# Shaping a minibinder against Group-specific protein

The target is Group-specific protein, or possibly one domain of it: MRARYFEYMVSYTFGSYKGNGNGSIILKFNRRINGRMLKKAKDHIEMNNKFQNVVIQNYKLLRECRS

The starting binder has 81 residues: HNDSDEREISFIEEEITFNGKTYLVKTIFYERNGMIRVVVTVRKADKPDDMVELTQRLPGGMKMARRIAKSNILMGLDFLQ

Co-folded model of the target and the binder:
């Protein structure tokens, strides 16, 4: 096995003109999640969906895998 | 997952130049129980093990799914910076 990957469930809440909501993304990456990634995720989710006040509520490691 | 009753609807592969580097982007749309699962994989062309995959399940149709795919491609490119 050469590459090591971390798979996370990233859960978030948001506001919008239609009201509040929540969502989730499964993220598989060759690095563990850190604060910079969480900030980037928040900003992208807000900008690309026209959501407001996105908060990453939880990020949970589901599994580690190698390819 | 890959052994579920999901039906692949659409498949896109593209090369993207971002900040002077080439990335290989794969987007797959699956349908399952009236939901669309969007899988975006972004990898560096010169270092394919340096990659990120973003998966999201959405209600609704392909118009929203394509919009979300574009959003997740941009996020993936940014993660790989």
């Amino acid at each position: 096995m050469r590459a090591r990957y971390f798979e996370y469930m990233v859960s978030y809440t948001f506001g919008s003109y239609k009201g509040n909501g929540n969502g989730s993304i499964i993220l598989k990456f060759n690095r563990r999640i850190n604060g910079r990634m969480l900030k980037k995720a928040k900003d992208h989710i807000e900008m690309n969906n026209k959501f407001q006040n996105v908060v990453i509520q939880n990020y949970k490691l589901l599994r580690e895998c190698r390819s | 997952h890959n052994d579920s009753d999901e039906r692949e609807i659409s498949f896109i592969e593209e090369e993207i130049t971002f900040n002077g580097k080439t990335y290989l982007v794969k987007t797959i749309f699956y349908e399952r129980n009236g939901m669309i699962r969007v899988v975006v994989t972004v990898r560096k062309a010169d270092k394919p093990d340096d990659m990120v995959e973003l998966t999201q399940r959405l209600p609704g149709g392909m118009k929203m799914a394509r919009r979300i795919a574009k959003s997740n491609i941009l996020m993936g490119l940014d993660f790989l910076q």

The site has two main parts. The binder's fourth strand pairs with a target strand through backbone hydrogen bonds to target I26 and K28, laying side chains against target I25, L27 and F29. The binder's helix meets a target helix bearing M37, K40, A41, H44 and N48.

Nothing here has been assayed: all structures and effects on binding are a model's predictions. Each variant is compared with its parent, the best design so far, and its substitutions are kept only if it comes out ahead.

## The helix and the paired strand

What does L74Q do to a binder helix position where leucine only grazes target H44 and N48?

Prediction: The variant comes out ahead and becomes the parent. Glutamine still brushes target H44, while binder L80 loses contact with target F29. A polar side chain may suit this rim position, though the contacts do not explain the gain.

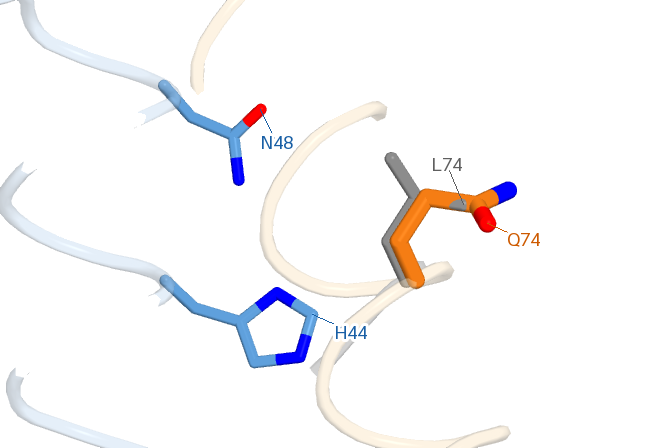
L74Q beside target H44 and N48, with the old side chain gray, the new one orange and target residues blue. The close-ups each come from a single predicted structure, whose polar contacts are dashed; only those that persist from model to model count as bonds in the text.

How does Q56K fare, given that this fourth-strand glutamine hydrogen-bonds to target Y12 and the S24 backbone and rests against target I25?

Prediction: It comes out behind. Lysine keeps both hydrogen bonds but gives up the contact with target I25, which may be the cost in this parent.

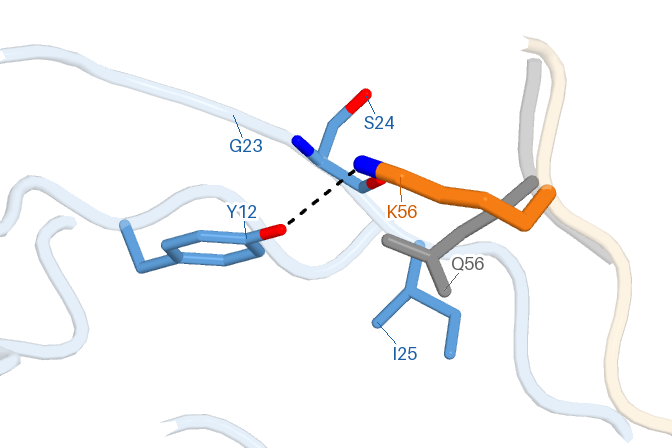
Q56K with target Y12, S24 and I25.

Binder M75 lies against A41 and H44 of the target helix. What follows from M75Q?

Prediction: Binding is expected to be greatly impaired, and the model cannot place the binder reliably. Glutamine is similar in length to methionine but ends in a polar amide, which is probably costly to bury between the helices.

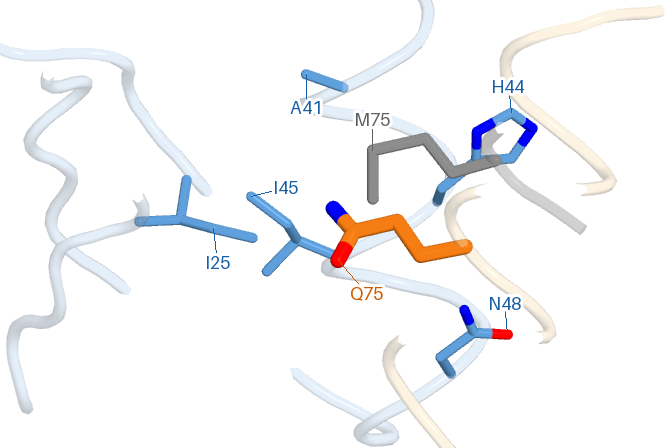
M75Q among target I25, A41, H44 and N48.

## Across the binder's sheet

What about K21R, on the binder's second strand, where lysine has no lasting contact with the target?

Prediction: The variant is about level with the parent, which stays. Arginine keeps the positive charge and likewise finds no target partner.

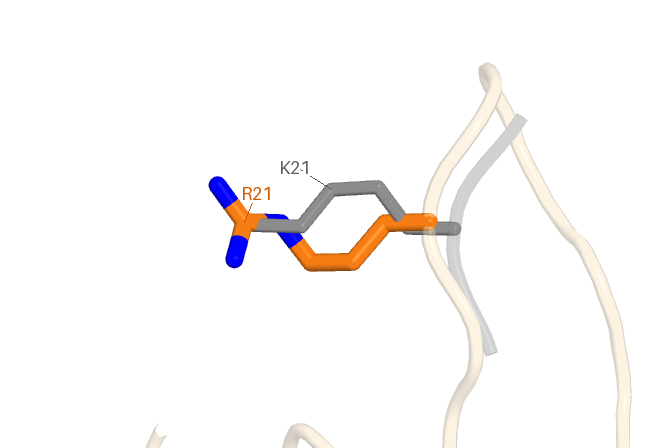
K21R, with no target residue near enough to draw.

Binder S10 and V40 lie off the interface, while Q56 meets target Y12, S24 and I25. What does S10D+V40T+Q56K do?

Prediction: It falls far behind. Lysine again keeps only the hydrogen bonds, binder L54 loses target I25, and binder M75 loses target A41. The drop exceeds that of Q56K alone, so one or both of the other substitutions may disturb the sheet without touching the target.

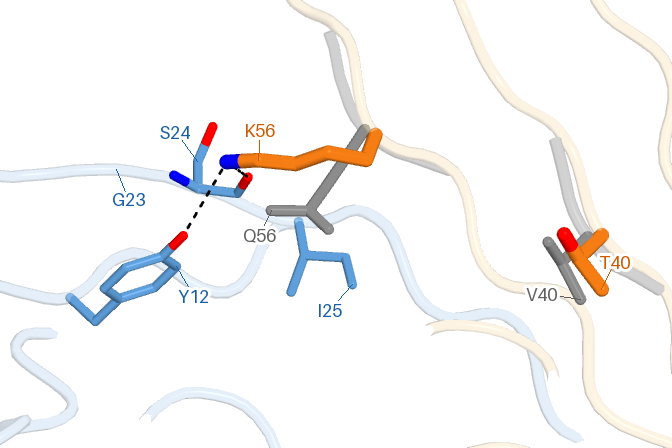
Q56K and V40T with target Y12, S24 and I25.

In the fourth strand, binder V52 touches target F29, while binder E53 and T55 pair their backbones with target K28 and I26. How does V52A+E53D+T55I fare?

Prediction: The combination is predicted to impair binding. The binder sits differently, and none of the new residues holds a target contact. Alanine and aspartate favor strands less than the residues they replace, which could loosen the pairing, but their effects are not isolated.

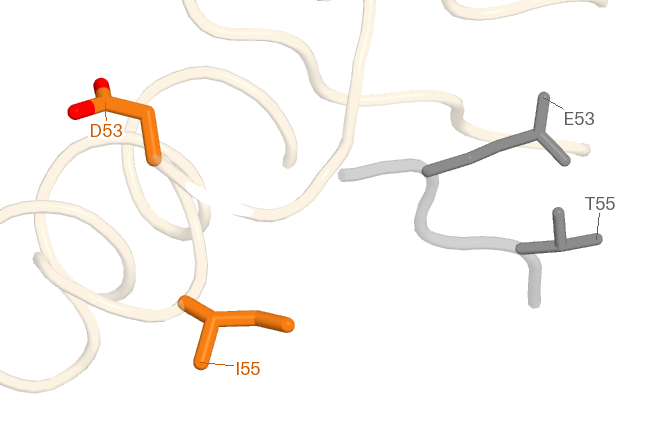
E53D and T55I on superimposed binders, with no target residue drawn.

What happens with L24P+L54I+Q56K? Binder L24 is outside the interface, L54 lies against target I25 and L27, and Q56 meets target Y12, S24 and I25.

Prediction: This variant comes out ahead, and all three substitutions join L74Q in the parent. Binder I54 keeps both hydrophobic partners, and K56 keeps its hydrogen bonds without contacting target I25. Binder D49 loses a backbone hydrogen bond to target Y5, S71 its hydrogen bond to target N48, and M75 its contact with target A41.

Since Q56K alone is unfavorable, the benefit presumably involves L24P, L54I or their interplay with it. Isoleucine branches next to the backbone and suits strands, but no variant tests it alone.

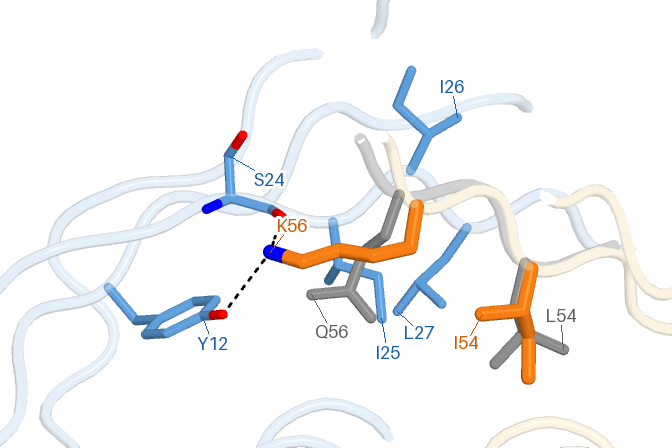
L54I and Q56K with target Y12, S24, I25 and L27.

## Where strand and helix share the site

Binder T55 pairs with target I26, K56 bonds to target Y12 and S24, and D78 makes a salt bridge to target K40 and a hydrogen bond to target H44. What does T55L+K56Q+D78H bring?

Prediction: It lands far behind. Leucine preserves the pairing, glutamine only skims target I25, and histidine retains just a backbone hydrogen bond to target K40. Binder E53 trades its closeness to target E7 for a salt bridge with target K28, while binder F79 loses target L27. The polar links lost at binder positions 56 and 78 are plausible causes.

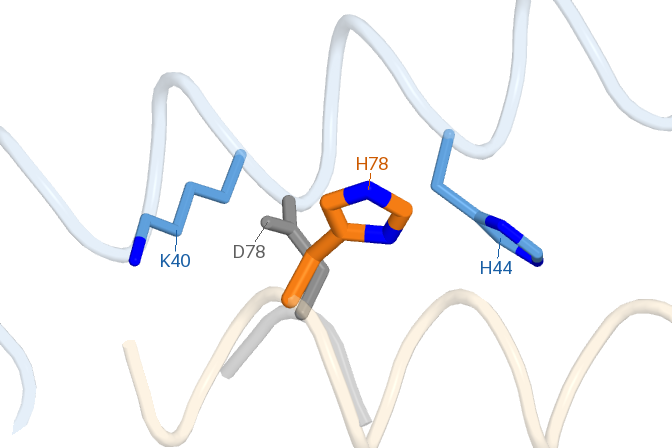
D78H beside target K40 and H44.

How does T22K+I54M+M75I fare, when binder T22 has no target partner, I54 touches target I25 and L27, and M75 leans on target H44?

Prediction: Modelled binding is severely impaired, with no dependable placement of the binder. Both interface positions stay hydrophobic, so side-chain shape may matter, though this variant cannot tell us where.

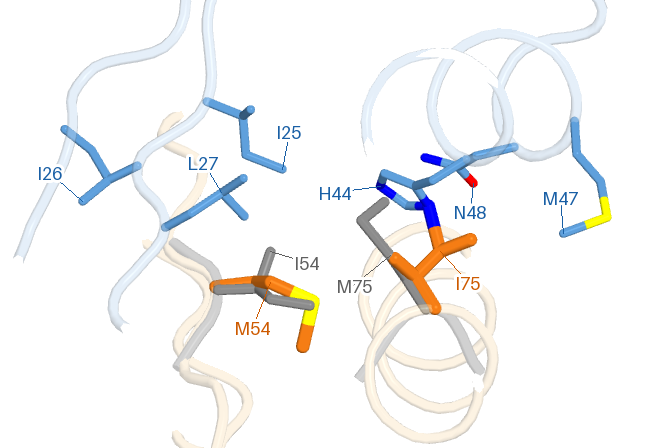
I54M and M75I with target I25, L27 and H44.

What if D5N+S10G+I54L changes two binder residues outside the interface and restores leucine at the position touching target I25 and L27?

Prediction: The variant trails by a wide margin, and its docking is uncertain. Leucine serves at this position in earlier parents, so suspicion falls partly on glycine, which often destabilizes strands. The substitutions are not tested separately.

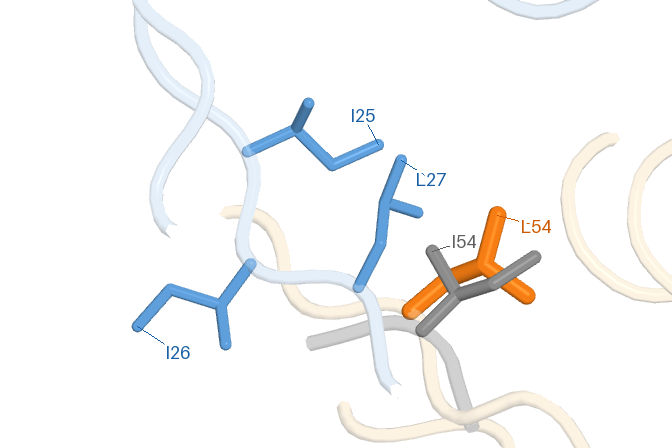
I54L beside target I25, I26 and L27.

Binder F11, in the first strand, makes no persistent target contact. What is the effect of F11R?

Prediction: Expected binding is essentially unchanged, and the parent is retained. Arginine also stays off the target, which may be why so large a chemical change is tolerated.

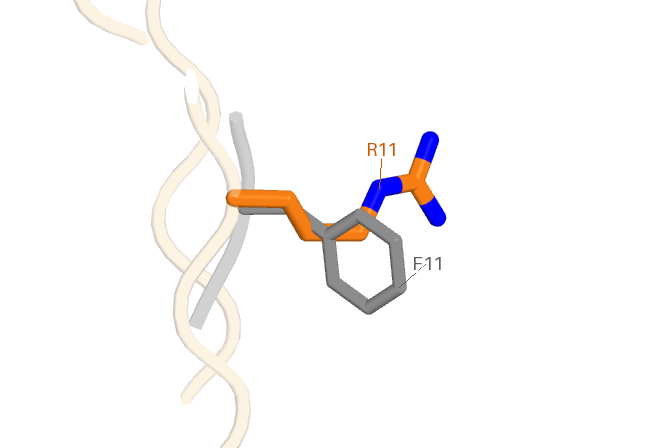
F11R, with no target residue in view.

Binder E53 pairs with target K28 near the like-charged target E7, I54 covers target I25 and L27, and Q74 grazes target H44. What comes of E53H+I54E+Q74M?

Prediction: It comes out far behind, without a trustworthy bound arrangement. Any relief of charge repulsion is probably outweighed by putting glutamate against a hydrophobic patch, although the other substitutions may contribute.

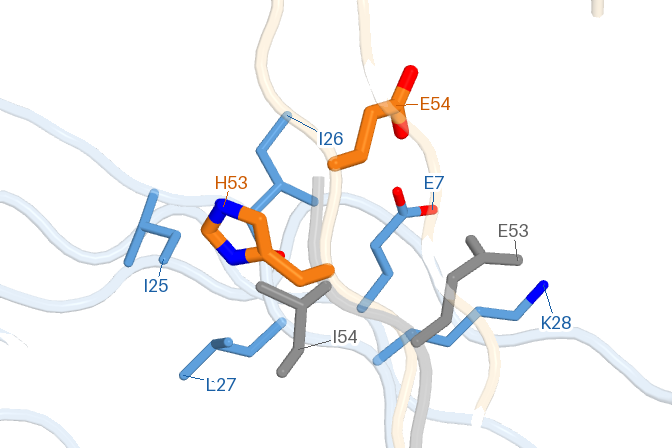
E53H and I54E overlaid on the parent complex, with target E7, I25, L27 and K28.

## The supporting strands and the helix face

What does K26R change, at a second-strand binder position that does not engage the target?

Prediction: The two designs come out about even, so the parent stands. Arginine gains no partner, and binder F79 loses its contact with target L27 at no evident cost.

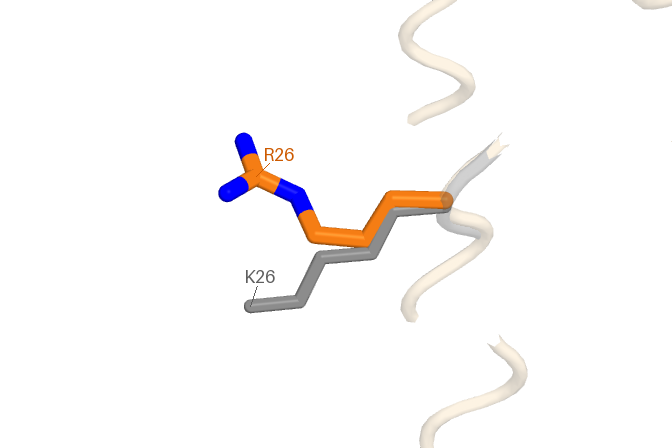
K26R, with no target residue close enough to show.

How does M75H fare in place of the binder methionine that rests on target H44?

Prediction: It is predicted to impair binding sharply, and the model settles on no convincing complex. A rigid, polar ring seems a poor substitute for a flexible, nonpolar chain.

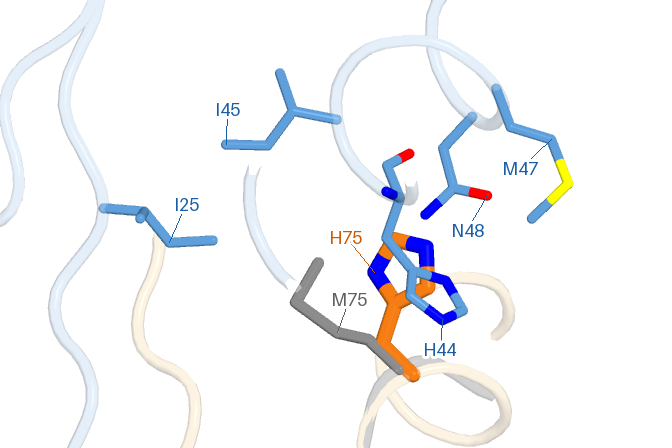
M75H overlaid on the parent complex, with target I25, H44 and N48.

Binder V42 sits in the third strand, with no regular target partner. What does V42I do?

Prediction: The variant comes out behind. Isoleucine has no target partner either, so the contacts offer no explanation. Its extra bulk might crowd the binder's own fold.

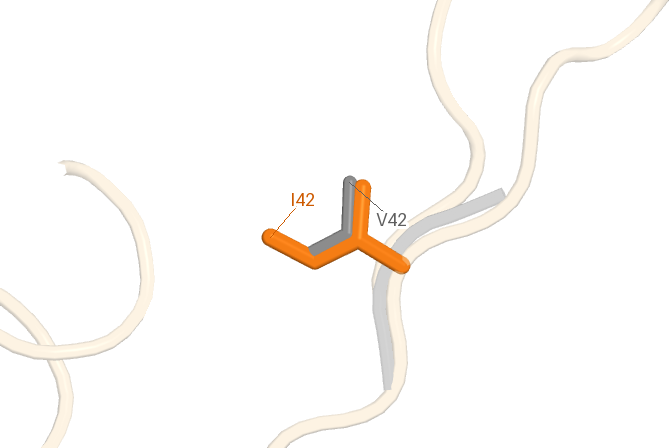
V42I, with no target residue drawn.

On the binder helix, N72 brushes target I25, M75 touches target H44, and F79 nestles among target L27, F29, M37, K40 and A41. What happens with N72K+M75T+F79L?

Prediction: It finishes far behind, and the binder's position is unresolved. Threonine and leucine are smaller than the residues they replace and may underfill the interface, while lysine adds charge near a hydrophobic surface. Any of these could contribute.

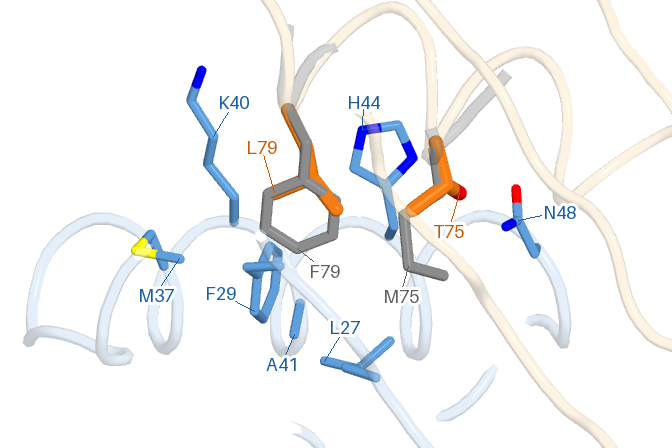
F79L and M75T overlaid on the parent complex, with target L27, F29, M37 and H44.

What about D50Q+I54Y+F79W? Binder D50 lightly touches target N30, I54 meets target I25 and L27, and F79 spans the target's strand and helix.

Prediction: Computed binding is much poorer, with no reliable fit. The larger aromatic side chains may overfill the hydrophobic patch, though neither is tested alone.

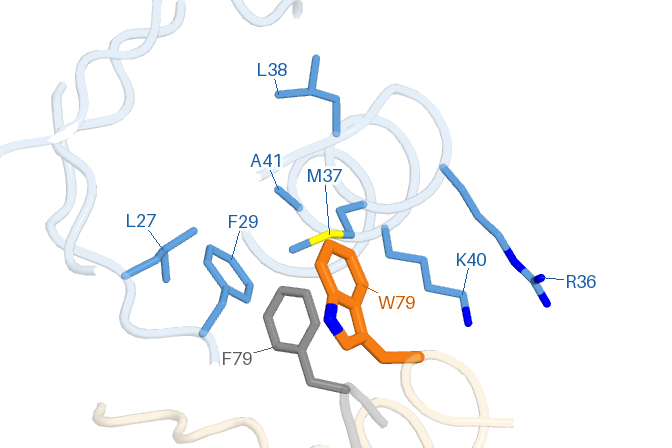
F79W among target L27, F29, M37, K40 and A41.

What does M75I do by itself, at the binder position that contacts target H44?

Prediction: It comes out far behind, and the model cannot dock it with confidence. This substitution could therefore suffice to explain the result for T22K+I54M+M75I. Hydrophobicity alone appears insufficient here, and methionine's unbranched reach is probably what fits.

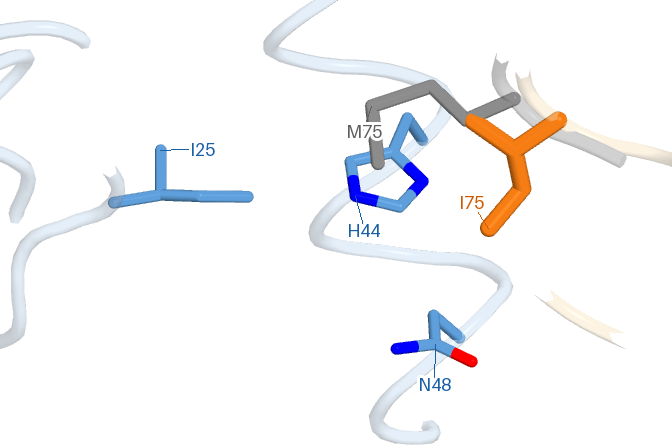
M75I with target I25, H44 and N48.

## The loop beside the paired strand

Binder R43 skims target Y5, D49 touches target A3 and hydrogen-bonds to target Y5 and N30, and V52 lies against target F29. How does R43I+D49R+V52L fare?

Prediction: It is predicted to impair binding heavily, leaving no well-defined complex. Replacing a short acid with a long base may break the loop's hydrogen bonds, but the two strand substitutions could share the blame.

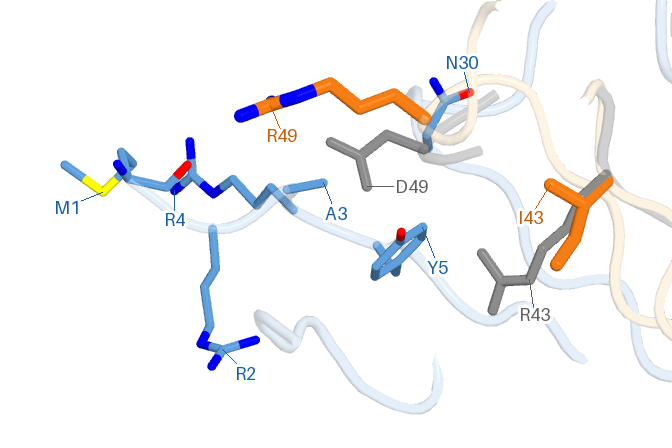
D49R and R43I overlaid on the parent complex, with target A3, Y5 and N30.

## The whole interface

The best design carries L24P+L54I+Q56K+L74Q and comes out far ahead of the start in the prediction, with a confidently modelled interface.

Its sequence is: HNDSDEREISFIEEEITFNGKTYPVKTIFYERNGMIRVVVTVRKADKPDDMVEITKRLPGGMKMARRIAKSNIQMGLDFLQ

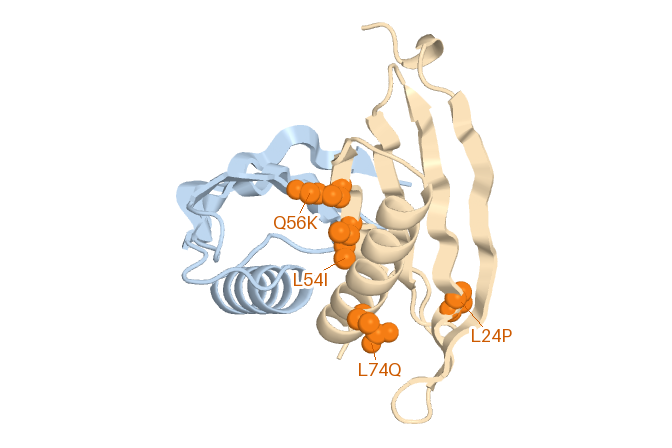
The whole complex, with the target pale blue, the binder pale orange and the side chains changed from the start as orange spheres.

The predictions favor a binder strand whose backbone pairs with target K28 and I26 through positions 53 and 55. Its side chains supply moderately sized hydrophobic groups, with V52 against target F29 and I54 against target I25 and L27. Polar residues flank this stretch: binder D49 bonds to target Y5 and N30, and position 56 to target Y12 and S24. Lysine at 56 comes out ahead only together with L24P and L54I.

On the binder helix, the predictions favor flexible, nonpolar M75 against target H44, with polar Q74 at the rim. They also retain acidic D78 beside target K40 and H44, and aromatic F79 between the target's strand and helix. The case for methionine is the most direct, since glutamine, histidine and isoleucine each fall far behind alone, whereas positions 54, 78 and 79 change only in combinations.

The predictions argue against replacing binder M75 and, more tentatively, against putting charge or a large ring at 54, removing the acid at 49 or 78, or resizing F79. The supporting strands also need care, because even a small substitution that never touches the target can lower predicted binding.